# Substitutions in a nanobody against a CdiI C-terminal domain-containing protein

The target is a CdiI C-terminal domain-containing protein from Actinokineospora bangkokensis.

Target sequence: MSTAHWQPQDYRNSWALALRELLAAEVVDSCLVTSITEPAMSNFISCWPLYRRGEKVHVQEALIFLDVLEVPFDEHRPWLSVRPRRTVSEDGLAISEWVTSVGDVREFARTLGTAEGGEVDDGLREDLRG

Starting nanobody, numbered sequentially along the chain: QVQLQESGGGLVQPGGSLRLSCAASGSTLRPVAMGWYRQVPGKERELVATIQSNGYTSFADSARGRFTISRGNAKNTVYLQMNNLKPEDTAVYYCWSLYRRGGFFQTWGQGTQVTVSS

Computed backbone of the complex, before any changes:
Amino acid sequence: MSTAHWQPQDYRNSWALALRELLAAEVVDSCLVTSITEPAMSNFISCWPLYRRGEKVHVQEALIFLDVLEVPFDEHRPWLSVRPRRTVSEDGLAISEWVTSVGDVREFARTLGTAEGGEVDDGLREDLRG
Amino acid sequence: QVQLQESGGGLVQPGGSLRLSCAASGSTLRPVAMGWYRQVPGKERELVATIQSNGYTSFADSARGRFTISRGNAKNTVYLQMNNLKPEDTAVYYCWSLYRRGGFFQTWGQGTQVTVSS
């Protein structure tokens, strides 16, 4: 049995909310939670931060360490724990990211909201990676 | 099997500095994160600082502004520069690394003592 905190439907619901947040303003940060386990089993969450700047959405990969959050992690609004976008780390290394369009995100959000075929969830990941 | 070896601990006066080093060996996997935790006897181990493979860093409030974390050239080595040390920084410091192979798994070092005392 999986020790996963979320079931597949929980990820779908969270992604739908995260994309709605992303589409609500032209400059906004959101994130897609990609892995969350029982808090007793892990002190971090894996996610894809989404940084919208006009018609572009910059996508990164990150871990959120629960122990150092100033405000407790909110599973219903995970984007509240996303740090501001950076392209260079504190030790001077480039932070990997890729770019997609708001148009692509809007189309994926539309298909995520339908009950047709479960395979759509993997499409956004491939689109976001390019 | 991954092994972590820490070095650089010791005795220092308040206001002093120490640099901790940790090297990972025994795996071809690159860590997705490395960092440092510390433990005072009788208390739970607490996060001090982490650095992720993408370069993101995280710090406990007690370390922010005084400590910095960096990686070595091979990306299997992590350093913690500790400046302006205080008696409350006294603890055993453990190197920590996180790997991904399907799920996540973590590895701990044996620890190095840091003592800040006049």

All structures and outcomes here are computed, and none is measured by experiment.

1. Following G55T, the complex shows impaired predicted binding. In CDR2, G55 only grazes the target's S89, E90 and D91. Threonine rests against S89 and E90 and hydrogen-bonds to target R86, but the neighbouring binder residue Y56 loses its hydrogen bond to target Q60. That loss may outweigh the added contacts. The starting design remains the baseline.

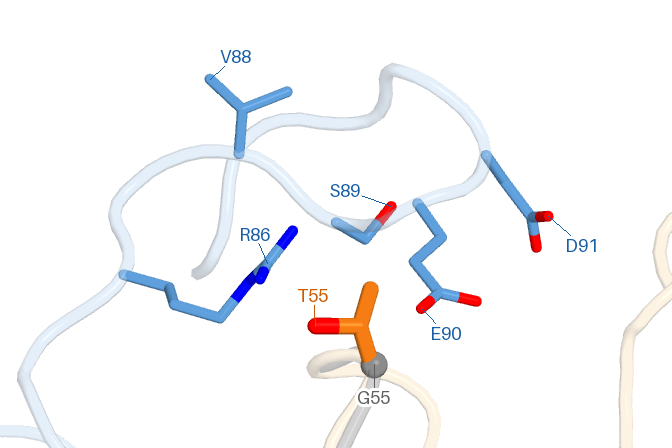
G55T near target R86, S89, E90 and D91, with the old binder laid onto the new pose, the old side chain gray, the new one orange and target residues blue. These views use one predicted model apiece and draw its polar contacts as dashes; the text follows the consensus of the predictions, so the two can differ.

2. Predicted binding after F104T is far worse than that of the baseline. The CDR3 phenylalanine lies against the target's strand residues F44 and S46, whereas threonine makes no lasting contact. A small polar side chain probably cannot cover this partly aromatic surface, and new packing between binder L98 and target L63 does not make up the difference. F104 stays.

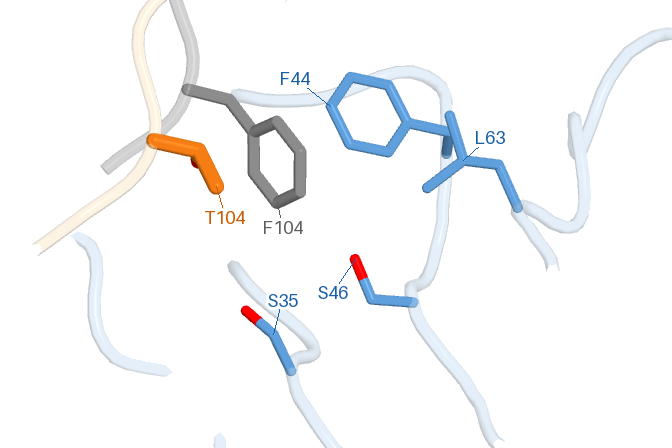
F104T beside target S35, F44, S46 and L63.

3. Swap in Y56R and the nanobody ends up a stronger predicted binder. The CDR2 tyrosine hydrogen-bonds to target Q60 and leans on R83 and I95. Arginine keeps the Q60 and I95 contacts, adds a hydrogen bond to target Y51 and packs against A62. Its long stem and polar tip seem to suit this mixed surface, despite the like charge of R83 nearby. Binder Q52 and N54 also gain hydrogen bonds to the target backbone, at E61 and S96 respectively, while binder R71 loses its salt bridge to target D91. Y56R enters the baseline.

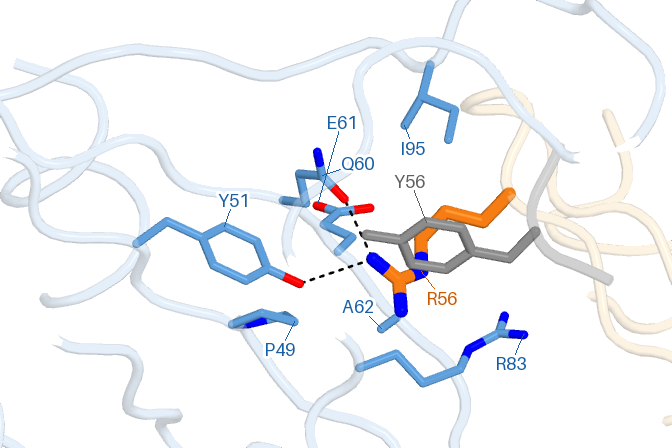
Y56R among target Y51, Q60, A62, R83 and I95.

4. The R56N variant loses predicted affinity. Asparagine hydrogen-bonds to target R83 but gives up the bonds to Y51 and Q60 and the packing against A62 and I95. Polarity alone appears insufficient here without the length to reach those partners. The baseline keeps R56.

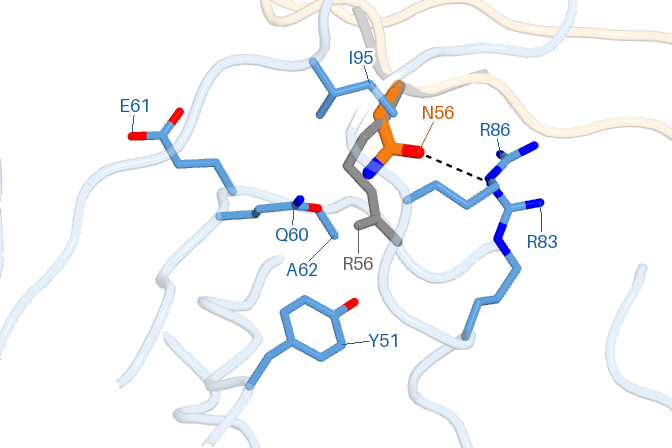
R56N with target Y51, Q60, A62, R83 and I95.

5. The A33V change is predicted to hurt binding severely. Alanine in CDR1 sits at the very edge of contact with target L63, and with valine the binder cannot be placed reliably on the target. A branched side chain may crowd this spot, but there are no dependable new contacts to confirm it. A33 is retained.

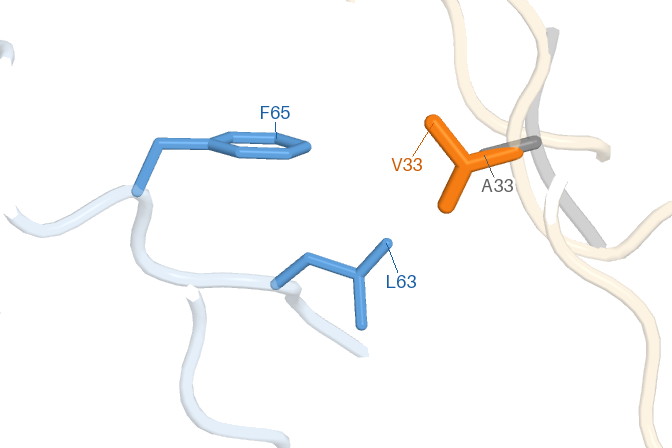
A33V laid onto the earlier design's pose, near target L63 and F65.

6. Following F104P, the complex shows essentially unchanged predicted binding. Like threonine in step 2, proline loses the contacts with target F44 and S46. This time other CDR3 residues take up those partners: W96 packs against F44 and R100 hydrogen-bonds to S46. Such compensation could explain the milder result, although the baseline also differs between the two steps. The substitution is not carried forward.

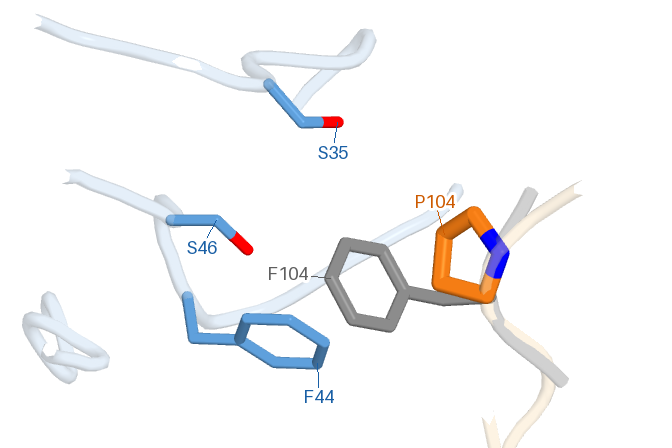
F104P beside target S35, F44 and S46.

7. Computed binding after N54K is far worse than that of the baseline. In CDR2, N54 hydrogen-bonds to the backbone of target E61, and its own backbone pairs with that of target S96. The lysine variant yields no trustworthy pose. A long, charged side chain plausibly fits poorly where a short amide lies close to the target's main chain. N54 stays.

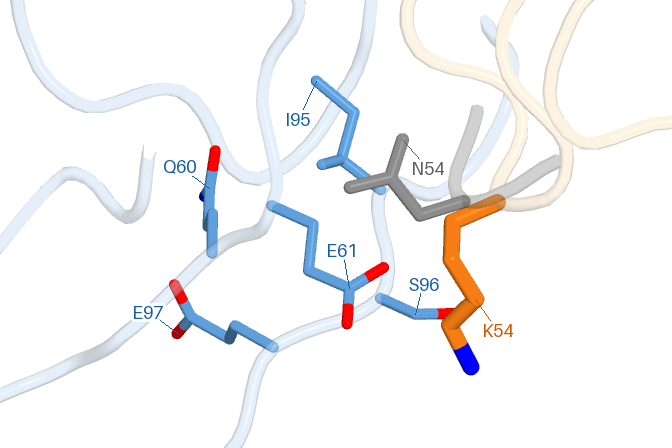
N54K laid onto the earlier design's pose, near target Q60, E61, I95 and S96.

8. Swap in I51L and the nanobody is expected to bind more strongly. Isoleucine at this CDR2 position has no persistent contact with the target, while leucine meets L93 in a target loop. The two side chains are the same size, so moving the branch point outward probably lets the nonpolar surfaces meet. A like-charge approach between binder D61 and target E70 also disappears. I51L joins Y56R in the baseline.

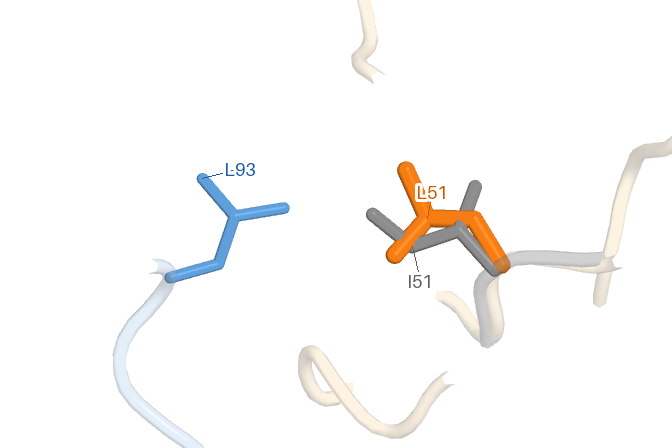
I51L next to target L93.

9. The F59R variant gains predicted affinity. The CDR2 phenylalanine lies against the target's acidic loop residues E90 and D91, offering nothing to balance their charge. Arginine forms salt bridges with both, the likely source of the gain. The improvement comes even though binder D61 again approaches target E70 and binder R100 nears target R125, both like-charge pairings. The baseline becomes I51L+Y56R+F59R.

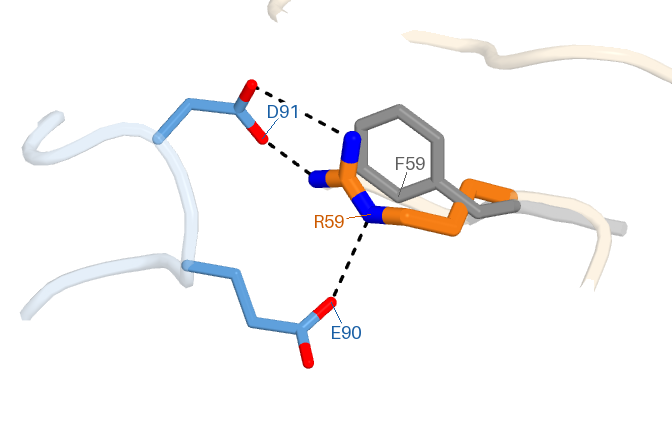
F59R facing target E90 and D91.

10. The G55D change is about neutral for modelled binding. Glycine only brushes target S89, L93, A94 and I95. Aspartate settles against L93, and binder R59 adds packing with target E90, but the new carboxylate finds no polar partner. Together with step 1, this suggests that extra contact from position 55 brings little benefit in itself. The baseline keeps glycine.

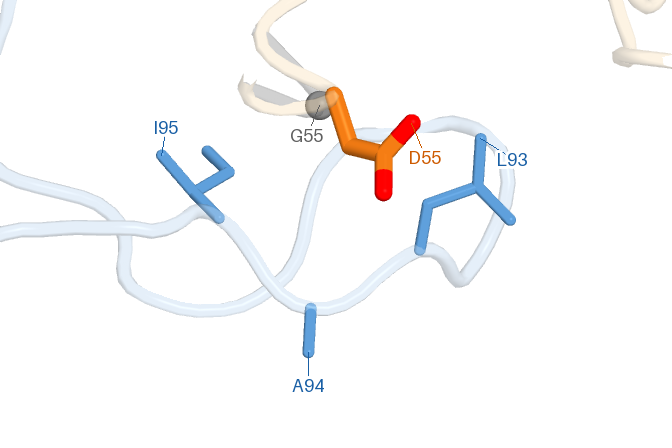
G55D alongside target L93, A94 and I95.

11. Following R56L, the complex shows weaker predicted binding. Leucine preserves the packing against target A62 and I95 but cannot make arginine's hydrogen bonds to Y51 and Q60. Since the nonpolar contacts survive, those bonds appear to be an important part of what arginine contributes, consistent with the asparagine result. R56 remains.

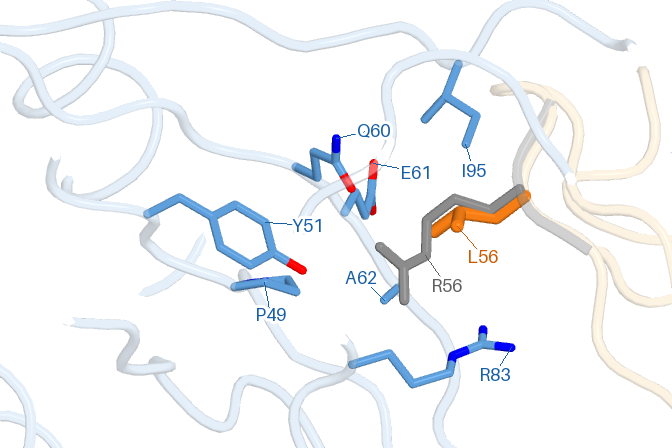
R56L among target Y51, Q60, A62, R83 and I95.

12. Predicted binding after N54D falls below that of the baseline. The bonds to the backbone of target E61 and S96 give way to a bond from the aspartate's backbone to target S89, and the pose shifts. Binder L51 leaves target L93, and binder Q52 loses its hold on E61 and A62. New hydrogen bonds from binder R56 and T57 do not restore the balance. Aspartate, though similar in size, lacks asparagine's side-chain donor, which may be what sets CDR2 in place. N54 is kept.

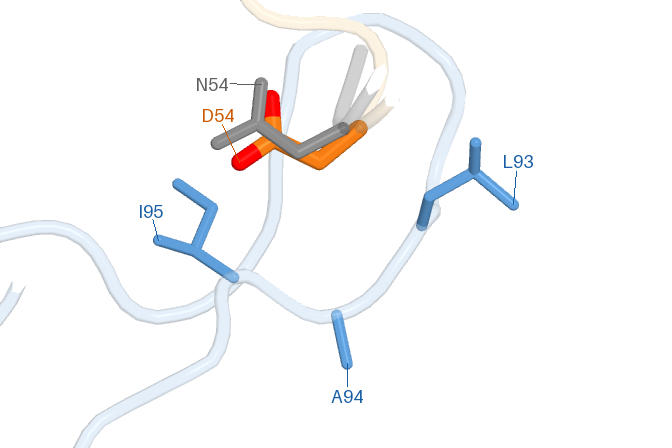
N54D near target L93, A94 and I95, with the old binder laid onto the new pose.

13. Swap in S58N and the nanobody is predicted to bind much like the baseline. Both side chains at this CDR2 position touch target F65, and asparagine adds a hydrogen bond to target R83. That bond may do little more than replace interactions with water. The baseline retains S58.

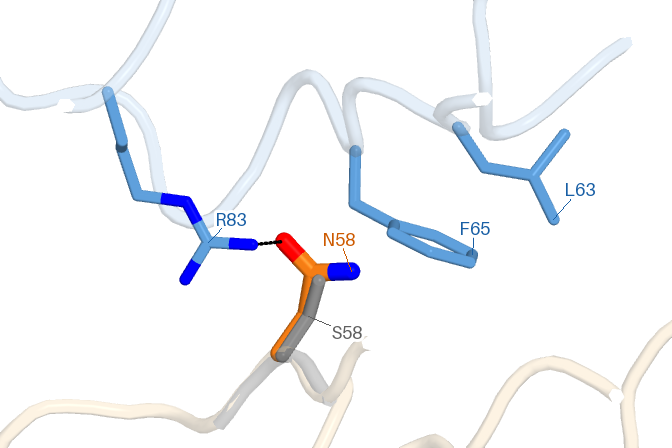
S58N with target L63, F65 and R83.

14. The Q52M variant roughly keeps its predicted affinity. The CDR2 glutamine hydrogen-bonds to the backbone of target E61 and L63 and lies against A62 and L63. Methionine gives up the bonds but packs along the same strand from E61 to L63. Nonpolar contact from a side chain of similar length apparently offsets the loss. Q52 stays.

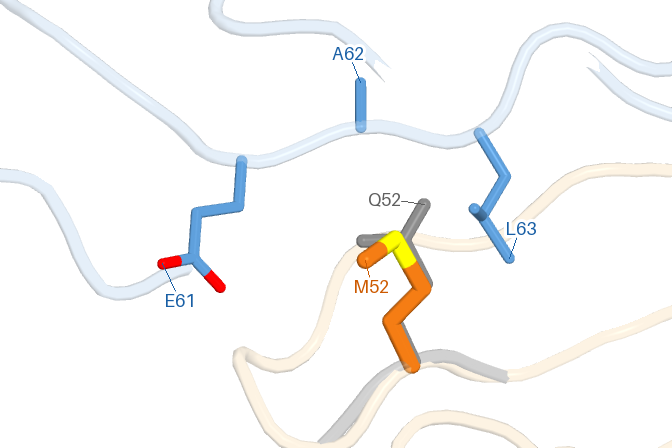
Q52M along target E61, A62 and L63.

15. The T50A change is neutral for computed binding, or nearly so. Alanine at this CDR2 position still touches target F65, as threonine does, and binder T57 gains packing against target D91. The threonine hydroxyl therefore seems dispensable. With no clear gain, the baseline keeps T50.

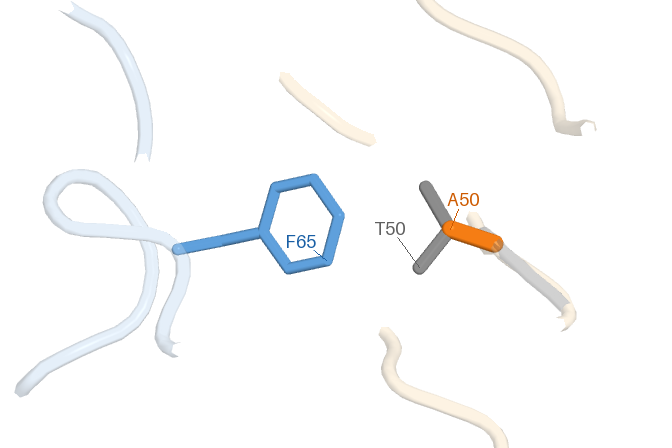
T50A beside target F65.

16. Following R59Q, the complex shows impaired modelled binding. Glutamine hydrogen-bonds to target E90 in place of arginine's salt bridges with E90 and D91, and the backbone of binder framework residue I69 loses its bond to D91. Since both phenylalanine and glutamine fall short of arginine, positive charge is probably what this site rewards. R59 is retained.

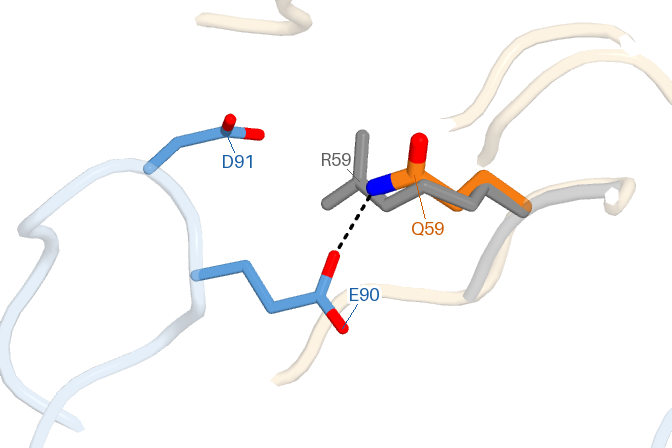
R59Q facing target E90 and D91.

17. Predicted binding after T57K is worse than that of the baseline. The CDR2 threonine hydrogen-bonds to target D91. Lysine forms a salt bridge there instead and bonds through its backbone to target R83, while binder I69 loses its backbone bond to D91. These contacts do not clearly explain the decline, though a long cation may be awkward so close to binder R59, which already pairs with D91. T57 stays.

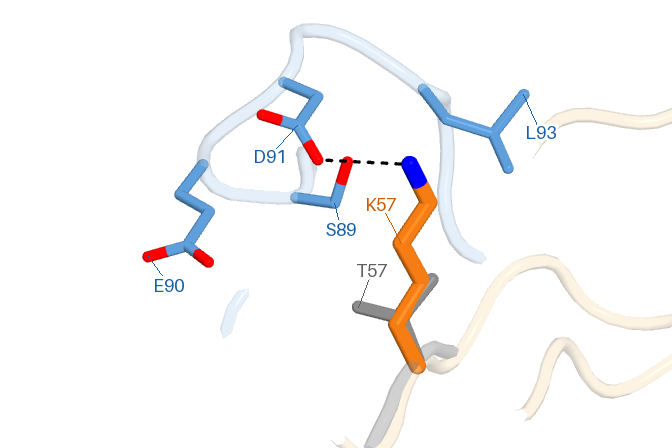
T57K near target S89, E90, D91 and L93.

18. Swap in T57V and the nanobody ends up with about the same predicted binding as the baseline. Valine loses threonine's hydrogen bond to target D91 and bonds through its backbone to target R83. The bond from binder I69 to D91 disappears here too, so its loss alone is unlikely to explain steps 16 and 17. A compact, branched shape seems to matter more at position 57 than the hydroxyl. The substitution is not adopted.

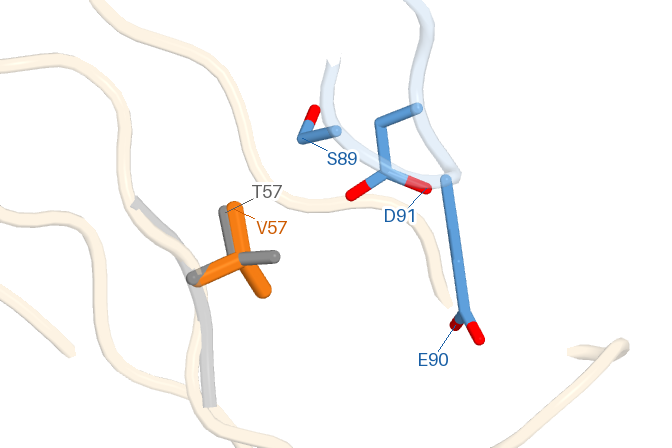
T57V near target S89, E90 and D91.

The best design overall is I51L+Y56R+F59R. Its predicted binding is far better than that of the starting nanobody, and its interface is modelled with confidence.

Final sequence: QVQLQESGGGLVQPGGSLRLSCAASGSTLRPVAMGWYRQVPGKERELVATLQSNGRTSRADSARGRFTISRGNAKNTVYLQMNNLKPEDTAVYYCWSLYRRGGFFQTWGQGTQVTVSS

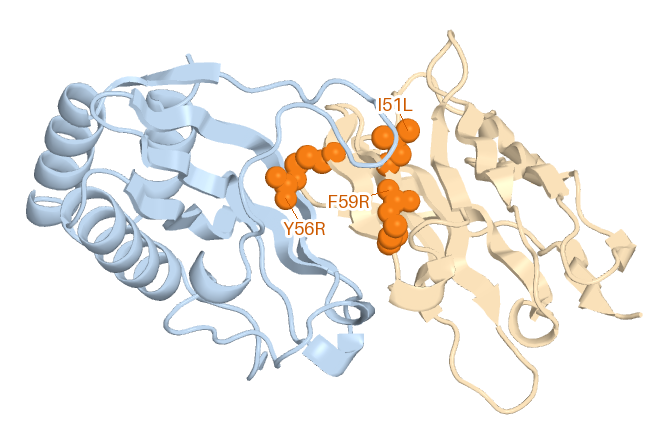
The whole final complex, with the target pale blue, the binder pale orange and the side chains of I51L+Y56R+F59R as orange spheres.

The predictions favor a binder that engages this target mainly through CDR2. Position 56 does best with arginine, which reaches target Y51 and Q60 while lying against A62 and I95. Position 59 prefers a positive charge for the acidic E90 and D91 of the target, and position 51 a leucine to meet target L93. A short, neutral amide at binder position 54 appears to anchor the loop to the target backbone. Around these, binder L47, W96, L98 and F104 cover the target's nonpolar F44, L63, F65 and V68. Phenylalanine is a sound choice at 104, although proline is tolerated in a model where other CDR3 residues take over its contacts.

There is latitude, without predicted gain, for alanine at binder position 50, methionine at 52, aspartate at 55, valine at 57 and asparagine at 58. The predictions argue most strongly against A33V, N54K and F104T. They also disfavor aspartate at 54, threonine at 55, shorter side chains at 56, lysine at 57 and removal of the charge at 59.